User: The target is the thiamine biosynthesis protein ThiS from Bacillaceae: MMIQLNGRKITVDNGITTVQKLLEAYQLDNRIVIVEKNKEIIDKSNYTDEQLQENDVVELVHFVGGG

The starting binder is a nanobody: QVQLQESGGGLVMTGGSLRLSCAVSGRTSDNGVDAWFRQAPGKEREFVSGMLIRARTTYSADSVKDRFTISRDKTKNTVYLQMNSLKPEDTAVYYCAAAKELRSLNLERESDYDYWGQGTQVTVSS

Modelled complex:
Amino acid sequence: MMIQLNGRKITVDNGITTVQKLLEAYQLDNRIVIVEKNKEIIDKSNYTDEQLQENDVVELVHFVGGG
Amino acid sequence: QVQLQESGGGLVMTGGSLRLSCAVSGRTSDNGVDAWFRQAPGKEREFVSGMLIRARTTYSADSVKDRFTISRDKTKNTVYLQMNSLKPEDTAVYYCAAAKELRSLNLERESDYDYWGQGTQVTVSS
């Protein structure tokens, strides 16, 4: 499955079907992040239910350092 | 400790295919990234394709994404670059690289990679 992540087209493995699994793949599931999918902010309580689909546009904003 | 050795380079005609291999030894975790870079004569080294080792998520530069595919054989600890529809501009020394951990969402940054192979020459003739 191909999605756009932070402006770059990437291929995700077939098991990466939700926002939660995408964050786990990038080791961000334990970090403070803002997730936007197709211009909608996805609340953390919905990460496990929010499905990824072909050509979804996802933006991840995460804080590094003193933030 | 991590050592990388490329192989599979050579001379190929335009439109042809090659498969590069990168043997990886000494790896102790799967938290990192494997990638291919290339450097053409007179140019800076550039990113070609990369893979998150555990998640198997892949990313390729726009110039090659429809033609090159990165893959990995876990049992052989070998990373591959399948190069199809080769063009003269693909002529370069190809390097495999490895990062011990994912340091950013952008896999293209050379400075994030801890280990590098010595390179294998790919020459595409017209």
């Amino acid at each position: 499955m191909m999605i756009q992540l932070n402006g770059r087209k990437i291929t995700v493995d077939n098991g990466i079907t939700t926002v939660q699994k995408l964050l786990e793949a990038y080791q961000l599931d334990n970090r403070i992040v803002i997730v936007e999918k197709n211009k909608e902010i996805i609340d953390k309580s919905n990460y496990t239910d929010e499905q990824l689909q072909e050509n979804d546009v996802v933006e991840l904003v995460h804080f590094v350092g003193g933030g | 400790q991590v050592q990388l050795q490329e192989s599979g380079g050579g001379l190929v005609m335009t439109g042809g295919s090659l498969r590069l291999s990168c043997a990886v030894s000494g790896r102790t975790s799967d938290n990192g990234v494997d990638a291919w870079f290339r450097q053409a004569p007179g140019k800076e080294r550039e990113f070609v394709s990369g893979m998150l080792i555990r998640a198997r998520t892949t990313y390729s530069a726009d110039s090659v994404k429809d033609r090159f595919t990165i893959s990995r054989d876990k049992t052989k600890n070998t990373v591959y670059l399948q190069m199809n529809s080769l063009k003269p501009e693909d002529t370069a020394v190809y390097y495999c690289a490895a990062a011990k951990e994912l340091r950013s969402l952008n896999l293209e940054r050379e400075s994030d990679y801890d280990y590098w192979g010595q390179g294998t020459q790919v020459t595409v003739s017209s």

Where does it sit?

Advisor: It covers a strand running from target Arg8 to Val12 and a neighbouring helix bearing Ala25 and Tyr26. The binder's CDR2 pairs with that strand through a backbone hydrogen bond from its Thr58 to target Thr11, while leucines from CDR2 and CDR3 gather around target Tyr26. Numbering is sequential along each chain, with no antibody scheme. All structures here are computed, and every effect on binding is a model's judgement of the interface rather than a measurement.

User: What does Tyr59Arg do in the binder?

Advisor: Tyr59, in CDR2, rests against target Arg8 and Ile10. With arginine, predicted affinity decreases, so the start remains the incumbent, the best design so far and the base for each step. No reliable pose emerges, but losing the ring and putting a positive charge beside target Arg8 may both hurt.

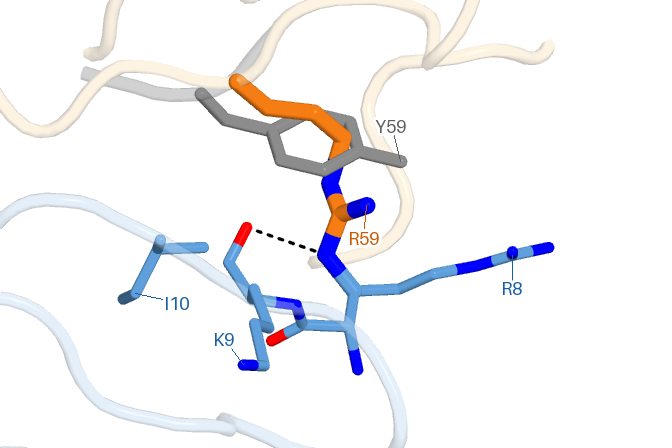
Tyr59Arg is shown with the old side chain gray, the new one orange, and target Arg8, Lys9 and Ile10 blue. These views use one predicted model apiece and draw its polar contacts as dashes; only those that persist from model to model count as bonds in the text.

User: What about Leu105Asp?

Advisor: Leu105, in CDR3, touches target Tyr26 and Leu60. Predicted affinity decreases sharply, and the change is dropped. The binder's placement becomes uncertain; burying a carboxylate against these largely nonpolar side chains is probably costly.

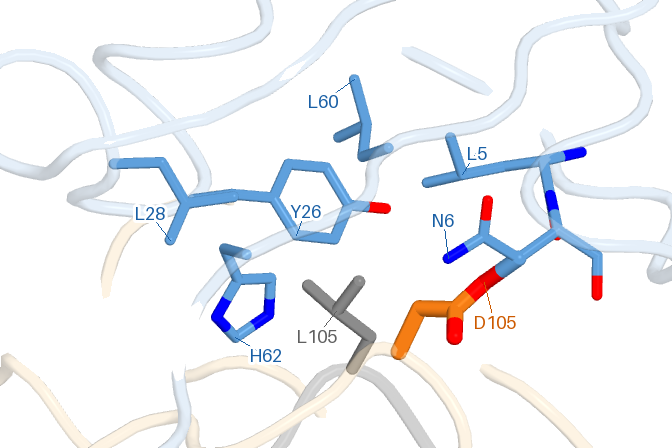
Leu105Asp is shown with target Leu5, Tyr26, Leu28 and Leu60.

User: And Arg56Leu/Glu108Ala?

Advisor: Arg56 in CDR2 forms a salt bridge with target Asp13, while Glu108 in CDR3 only grazes target Arg8. The pair decreases predicted affinity and is discarded. There is no dependable pose. Leucine cannot keep the salt bridge, a plausible cost, but the two changes cannot be separated.

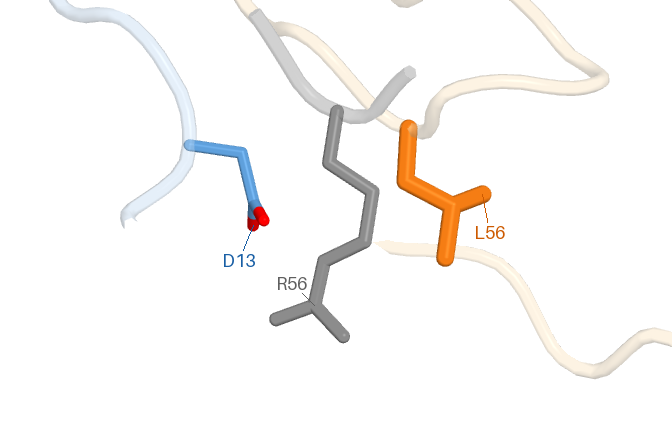
Arg56Leu is shown with target Asp13.

User: How does Tyr59Lys fare?

Advisor: It replaces the ring lying on target Arg8 and Ile10. There is a large decrease in predicted affinity, so tyrosine stays. The model cannot settle on a complex. As with arginine, a flexible cation seems a poor substitute for a ring near target Arg8 and Lys9.

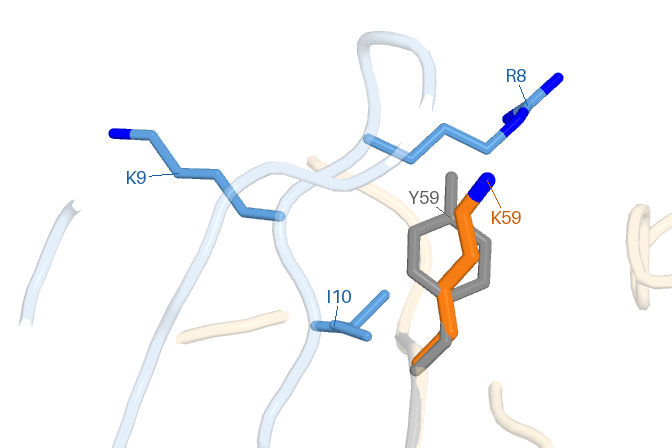
Tyr59Lys, laid onto the earlier design's pose, is shown with target Arg8, Lys9 and Ile10.

User: What happens with Leu52Asn?

Advisor: Leu52, in CDR2, leans on target Tyr26. Predicted affinity decreases, and the incumbent stands. The new contacts are uncertain, but a polar amide probably covers the aromatic ring less well than leucine does.

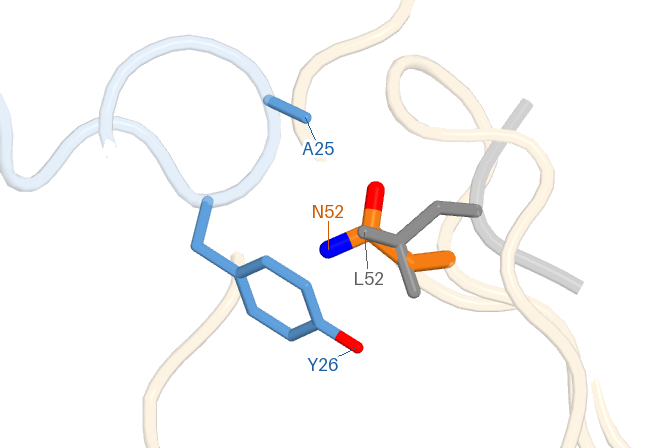
Leu52Asn appears beside target Ala25 and Tyr26.

User: And Tyr59Trp/Leu105Tyr together?

Advisor: Tyr59 meets target Arg8 and Ile10, and Leu105 meets target Tyr26 and Leu60. This step decreases predicted affinity, so neither change is kept. No trustworthy pose results. Both side chains grow, and either might crowd the interface.

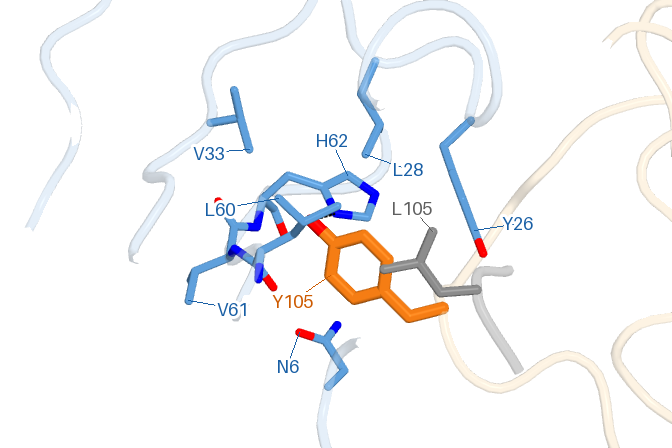
Leu105Tyr is shown with target Asn6, Tyr26, Leu28 and Leu60.

User: What about Thr57Val/Leu105Pro?

Advisor: Thr57, in CDR2, nestles among target Ile10, Val12 and Tyr26, while Leu105 lies against target Tyr26 and Leu60. Predicted affinity decreases and the pair is set aside. The pose is unresolved. Proline could bend CDR3 and give up leucine's packing, but this step isolates neither change.

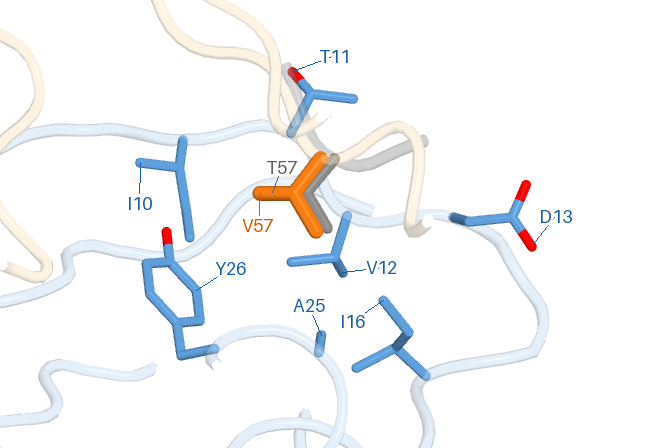
Thr57Val is shown among target Ile10, Val12 and Tyr26.

User: What does Asn31Ile do?

Advisor: Asn31, in CDR1, has a backbone hydrogen bond with target Gln27. Isoleucine decreases predicted affinity and is not retained. Without a reliable structure the cause is unclear, though a branched, nonpolar side chain may suit this polar contact or the loop's shape poorly.

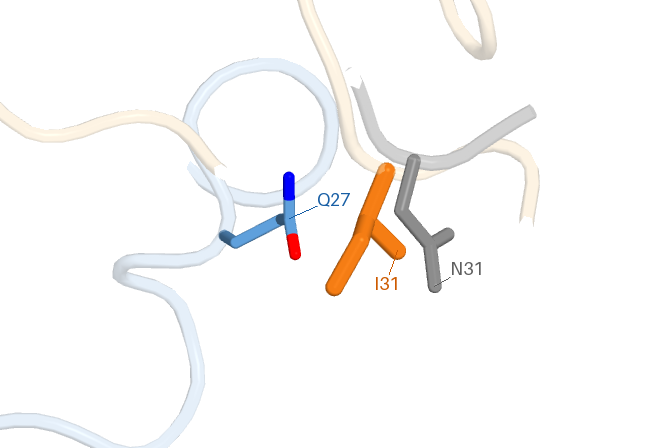
Asn31Ile appears with target Gln27.

User: And Asn106Phe?

Advisor: Asn106, in CDR3, just brushes target Arg8. Predicted affinity increases greatly, and this variant becomes the incumbent. Phe106 lies against target Asn6 and Arg8. A broad ring can cover an amide and an arginine's long side chain, which likely turns a marginal position into useful contact surface.

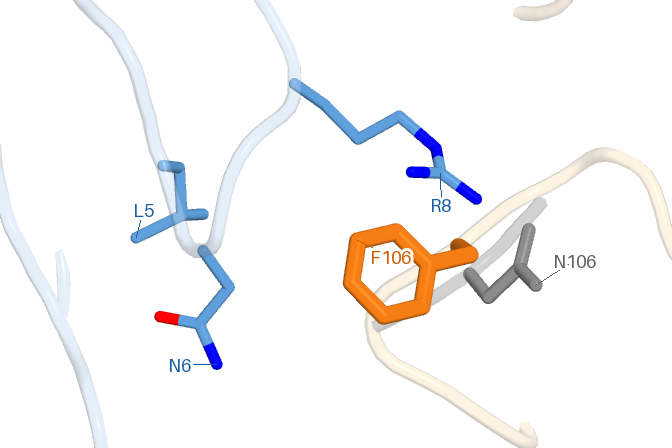
Asn106Phe is shown with target Leu5, Asn6 and Arg8.

User: How about Thr57Leu?

Advisor: In the incumbent, Thr57 touches target Ile10 and Val12. Predicted affinity decreases steeply, so leucine is rejected. The binder can no longer be placed with confidence. Although these neighbours are hydrophobic, leucine may reach too far for the space beside the paired strands.

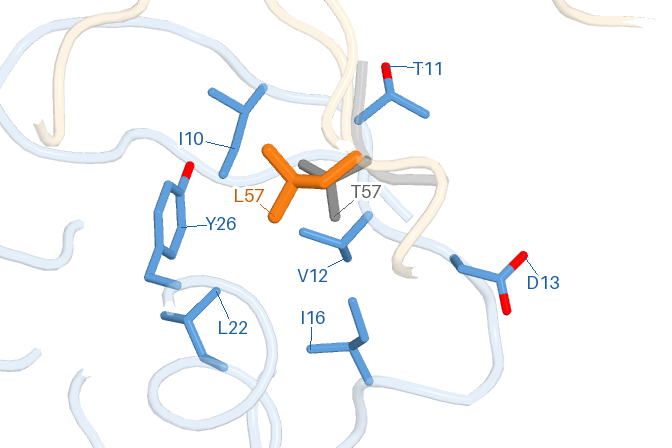
Thr57Leu is shown among target Ile10, Val12, Leu22 and Tyr26.

User: And Thr57Val alone?

Advisor: It starts from the same threonine against target Ile10 and Val12. Here predicted affinity increases, and Val57 joins Phe106 in the incumbent. Valine keeps both contacts and also reaches target Tyr26. It preserves threonine's size and branching while replacing a hydroxyl with a methyl, which probably suits this snug, nonpolar spot. That casts suspicion on proline in the earlier pair, although the background differed.

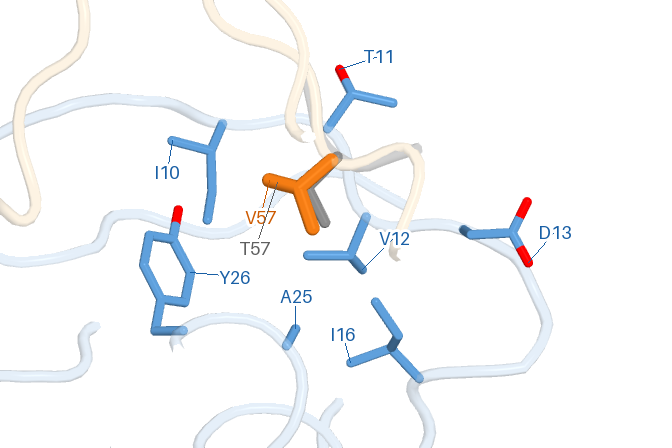
Thr57Val appears with target Ile10, Val12, Ile16 and Tyr26.

User: What comes of Arg54His/Leu102Tyr?

Advisor: Arg54 in CDR2 skims target Gln27, and Leu102 in CDR3 sits against target Tyr26. Together they decrease predicted affinity, leaving the incumbent in place. His54 makes no consistent contact, while Tyr102 still meets target Tyr26. These small differences do not explain the loss or show which change causes it.

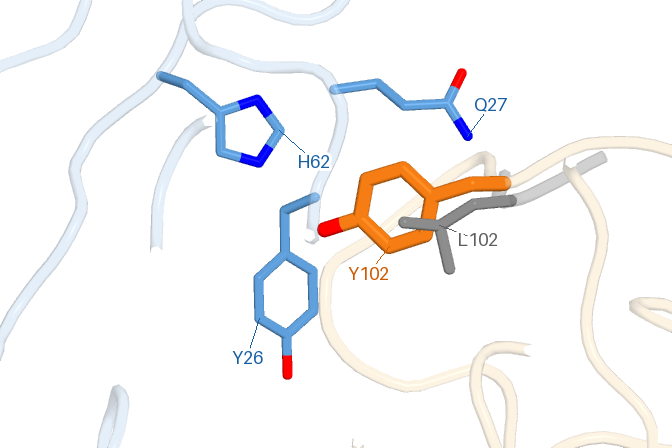
Leu102Tyr is shown with target Tyr26, Gln27 and His62.

User: What about Tyr59Glu?

Advisor: Tyr59 still lies across target Arg8 and Ile10. Predicted affinity decreases, and tyrosine is retained. Glu59 touches both residues and even adds a salt bridge to target Arg8. Since either charge fares worse here, the ring's shape and surface probably matter more than an ion pair, which must pay for shedding water.

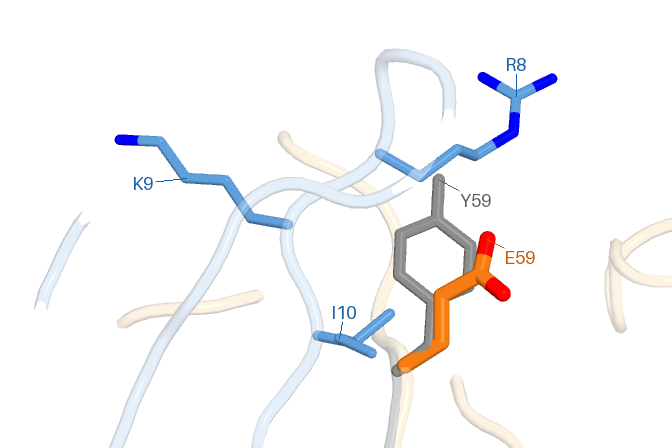
Tyr59Glu is shown beside target Arg8, Lys9 and Ile10.

User: And Phe106Thr?

Advisor: Phe106 covers target Asn6 and Arg8. Threonine brings a decrease in predicted affinity, so phenylalanine stays. Thr106 keeps the contact with target Arg8 but not Asn6, suggesting that the ring's reach is what helps.

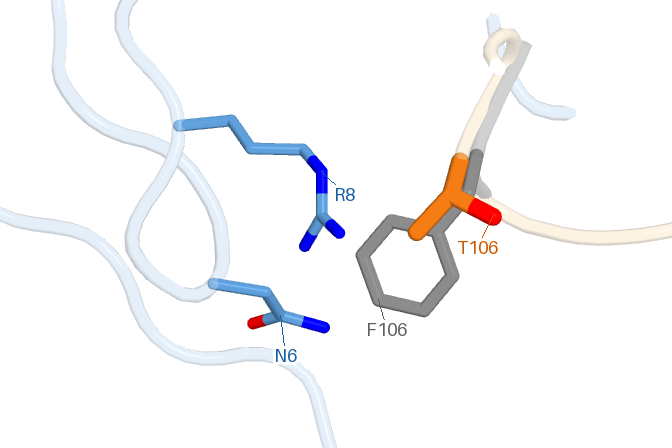
Phe106Thr appears with target Asn6 and Arg8.

User: How does Leu52Phe/Leu105Trp do?

Advisor: Both leucines press against target Tyr26. Predicted affinity decreases by a wide margin, and both are restored. No convincing pose is found. Two bulky aromatics may overfill the space around that tyrosine, though either alone could be responsible.

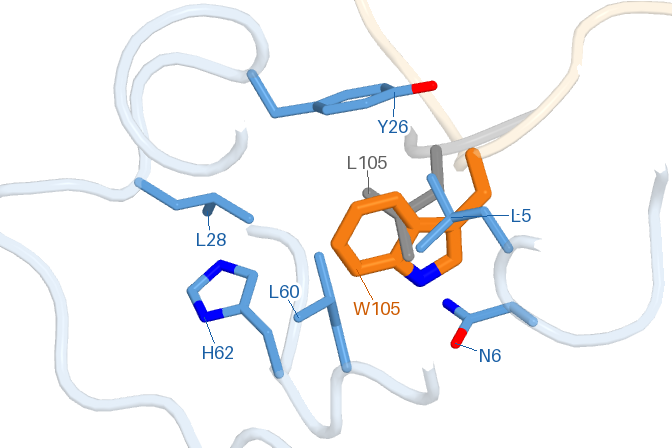
Leu105Trp is shown with target Asn6, Tyr26, Leu28 and Leu60.

User: What about Tyr59Trp/Phe106Asn?

Advisor: Tyr59 contacts target Arg8 and Ile10, and Phe106 contacts target Asn6 and Arg8. Predicted affinity decreases, so the incumbent holds. Trp59 keeps tyrosine's partners, while binder Asn106 and Leu105 each gain a backbone hydrogen bond to target Arg8. Those bonds may not repay the lost phenylalanine packing, but tryptophan's own effect is unknown.

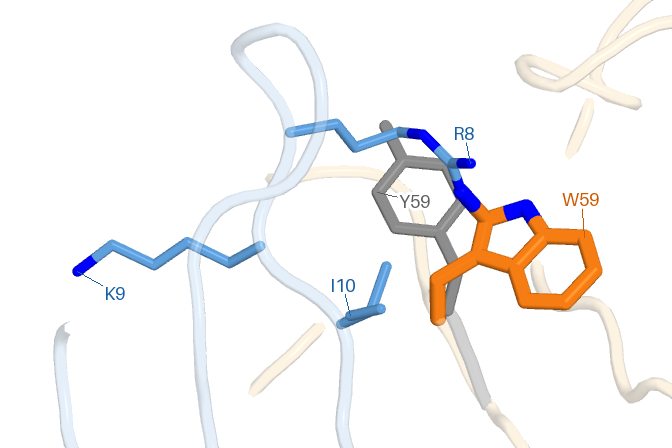
Tyr59Trp is shown with target Arg8, Lys9 and Ile10.

User: And Asn31Asp/Tyr113Phe?

Advisor: Asn31 has its backbone hydrogen bond with target Gln27, and Tyr113 in CDR3 has no lasting contact with the target. Predicted affinity increases, and both changes enter the incumbent. Asp31 keeps the bond, Phe113 still makes no regular contact, and binder Val57 loses touch with target Tyr26. The contacts do not explain the gain, and neither change can be credited alone.

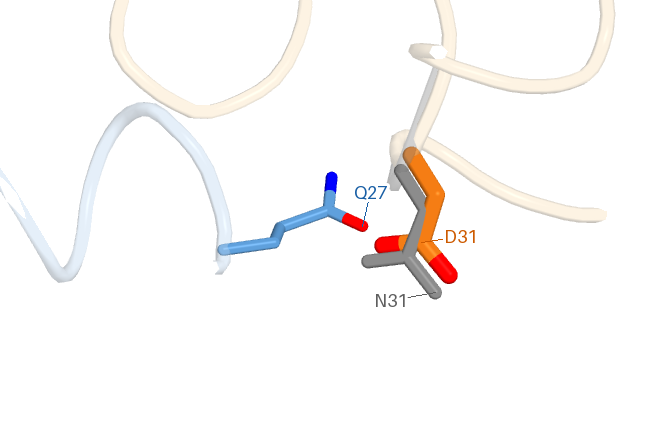
Asn31Asp is shown beside target Gln27.

User: What does Asp31Glu/Tyr59Glu do?

Advisor: Asp31 holds the backbone bond to target Gln27, while Tyr59 now only lightly touches target Arg8, Lys9 and Ile10. Predicted affinity decreases strongly, and the pair is dropped. Glu31 loses the bond, and Glu59 forms a salt bridge with target Arg8. Elsewhere, binder Val57 regains target Tyr26, binder Leu105 loses target Asn6, and binder Phe106 trades target Leu5 and Ile10 for Asn6. The lost bond and rearranged packing may outweigh the salt bridge.

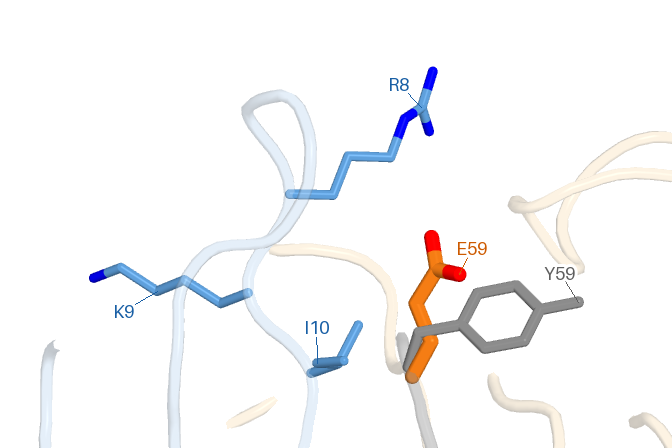
Tyr59Glu appears with target Arg8, Lys9 and Ile10.

User: Which design comes out best overall?

Advisor: The one carrying Asn31Asp/Thr57Val/Asn106Phe/Tyr113Phe, with a confidently modelled interface and a large increase in predicted affinity over the start. Its sequence is: QVQLQESGGGLVMTGGSLRLSCAVSGRTSDDGVDAWFRQAPGKEREFVSGMLIRARVTYSADSVKDRFTISRDKTKNTVYLQMNSLKPEDTAVYYCAAAKELRSLFLERESDFDYWGQGTQVTVSS

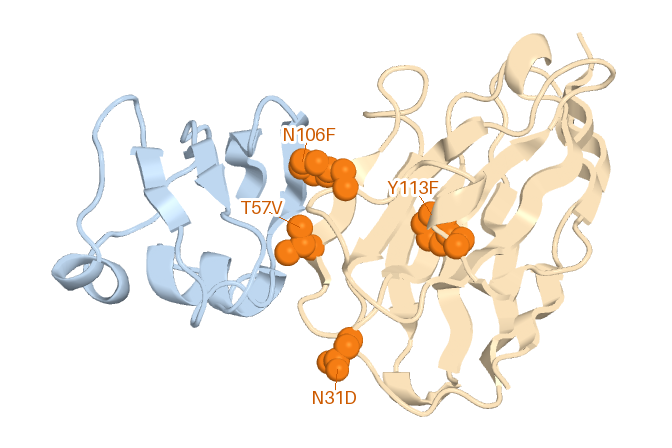
The whole final complex is shown with the target pale blue, the binder pale orange, and side chains that differ from the start as orange spheres.

User: So what does this target want from a binder?

Advisor: The predictions favor closely fitted nonpolar packing across the strand and helix. The clearest gains are binder Phe106, which in the final design lies on target Leu5, Arg8 and Ile10, and the small, branched Val57 against target Ile10 and Val12. They also favor keeping binder Tyr59 near target Arg8, and Leu52, Leu102 and Leu105 around target Tyr26.

Polar contacts frame this core in the model. Binder Asp31, Thr58 and Ser60 make backbone hydrogen bonds with target Gln27, Thr11 and Arg8, respectively, while binder Arg56 and Glu108 form salt bridges with target Asp13 and Arg8. A short polar side chain looks best at binder position 31.

In the binder, the predictions argue against asparagine at 52, aspartate at 105, leucine at 57, a small polar residue at 106, and either charge at 59, even when it adds a salt bridge. Replacing the leucines around target Tyr26 with aromatics also looks unfavorable, though that evidence comes only from paired changes.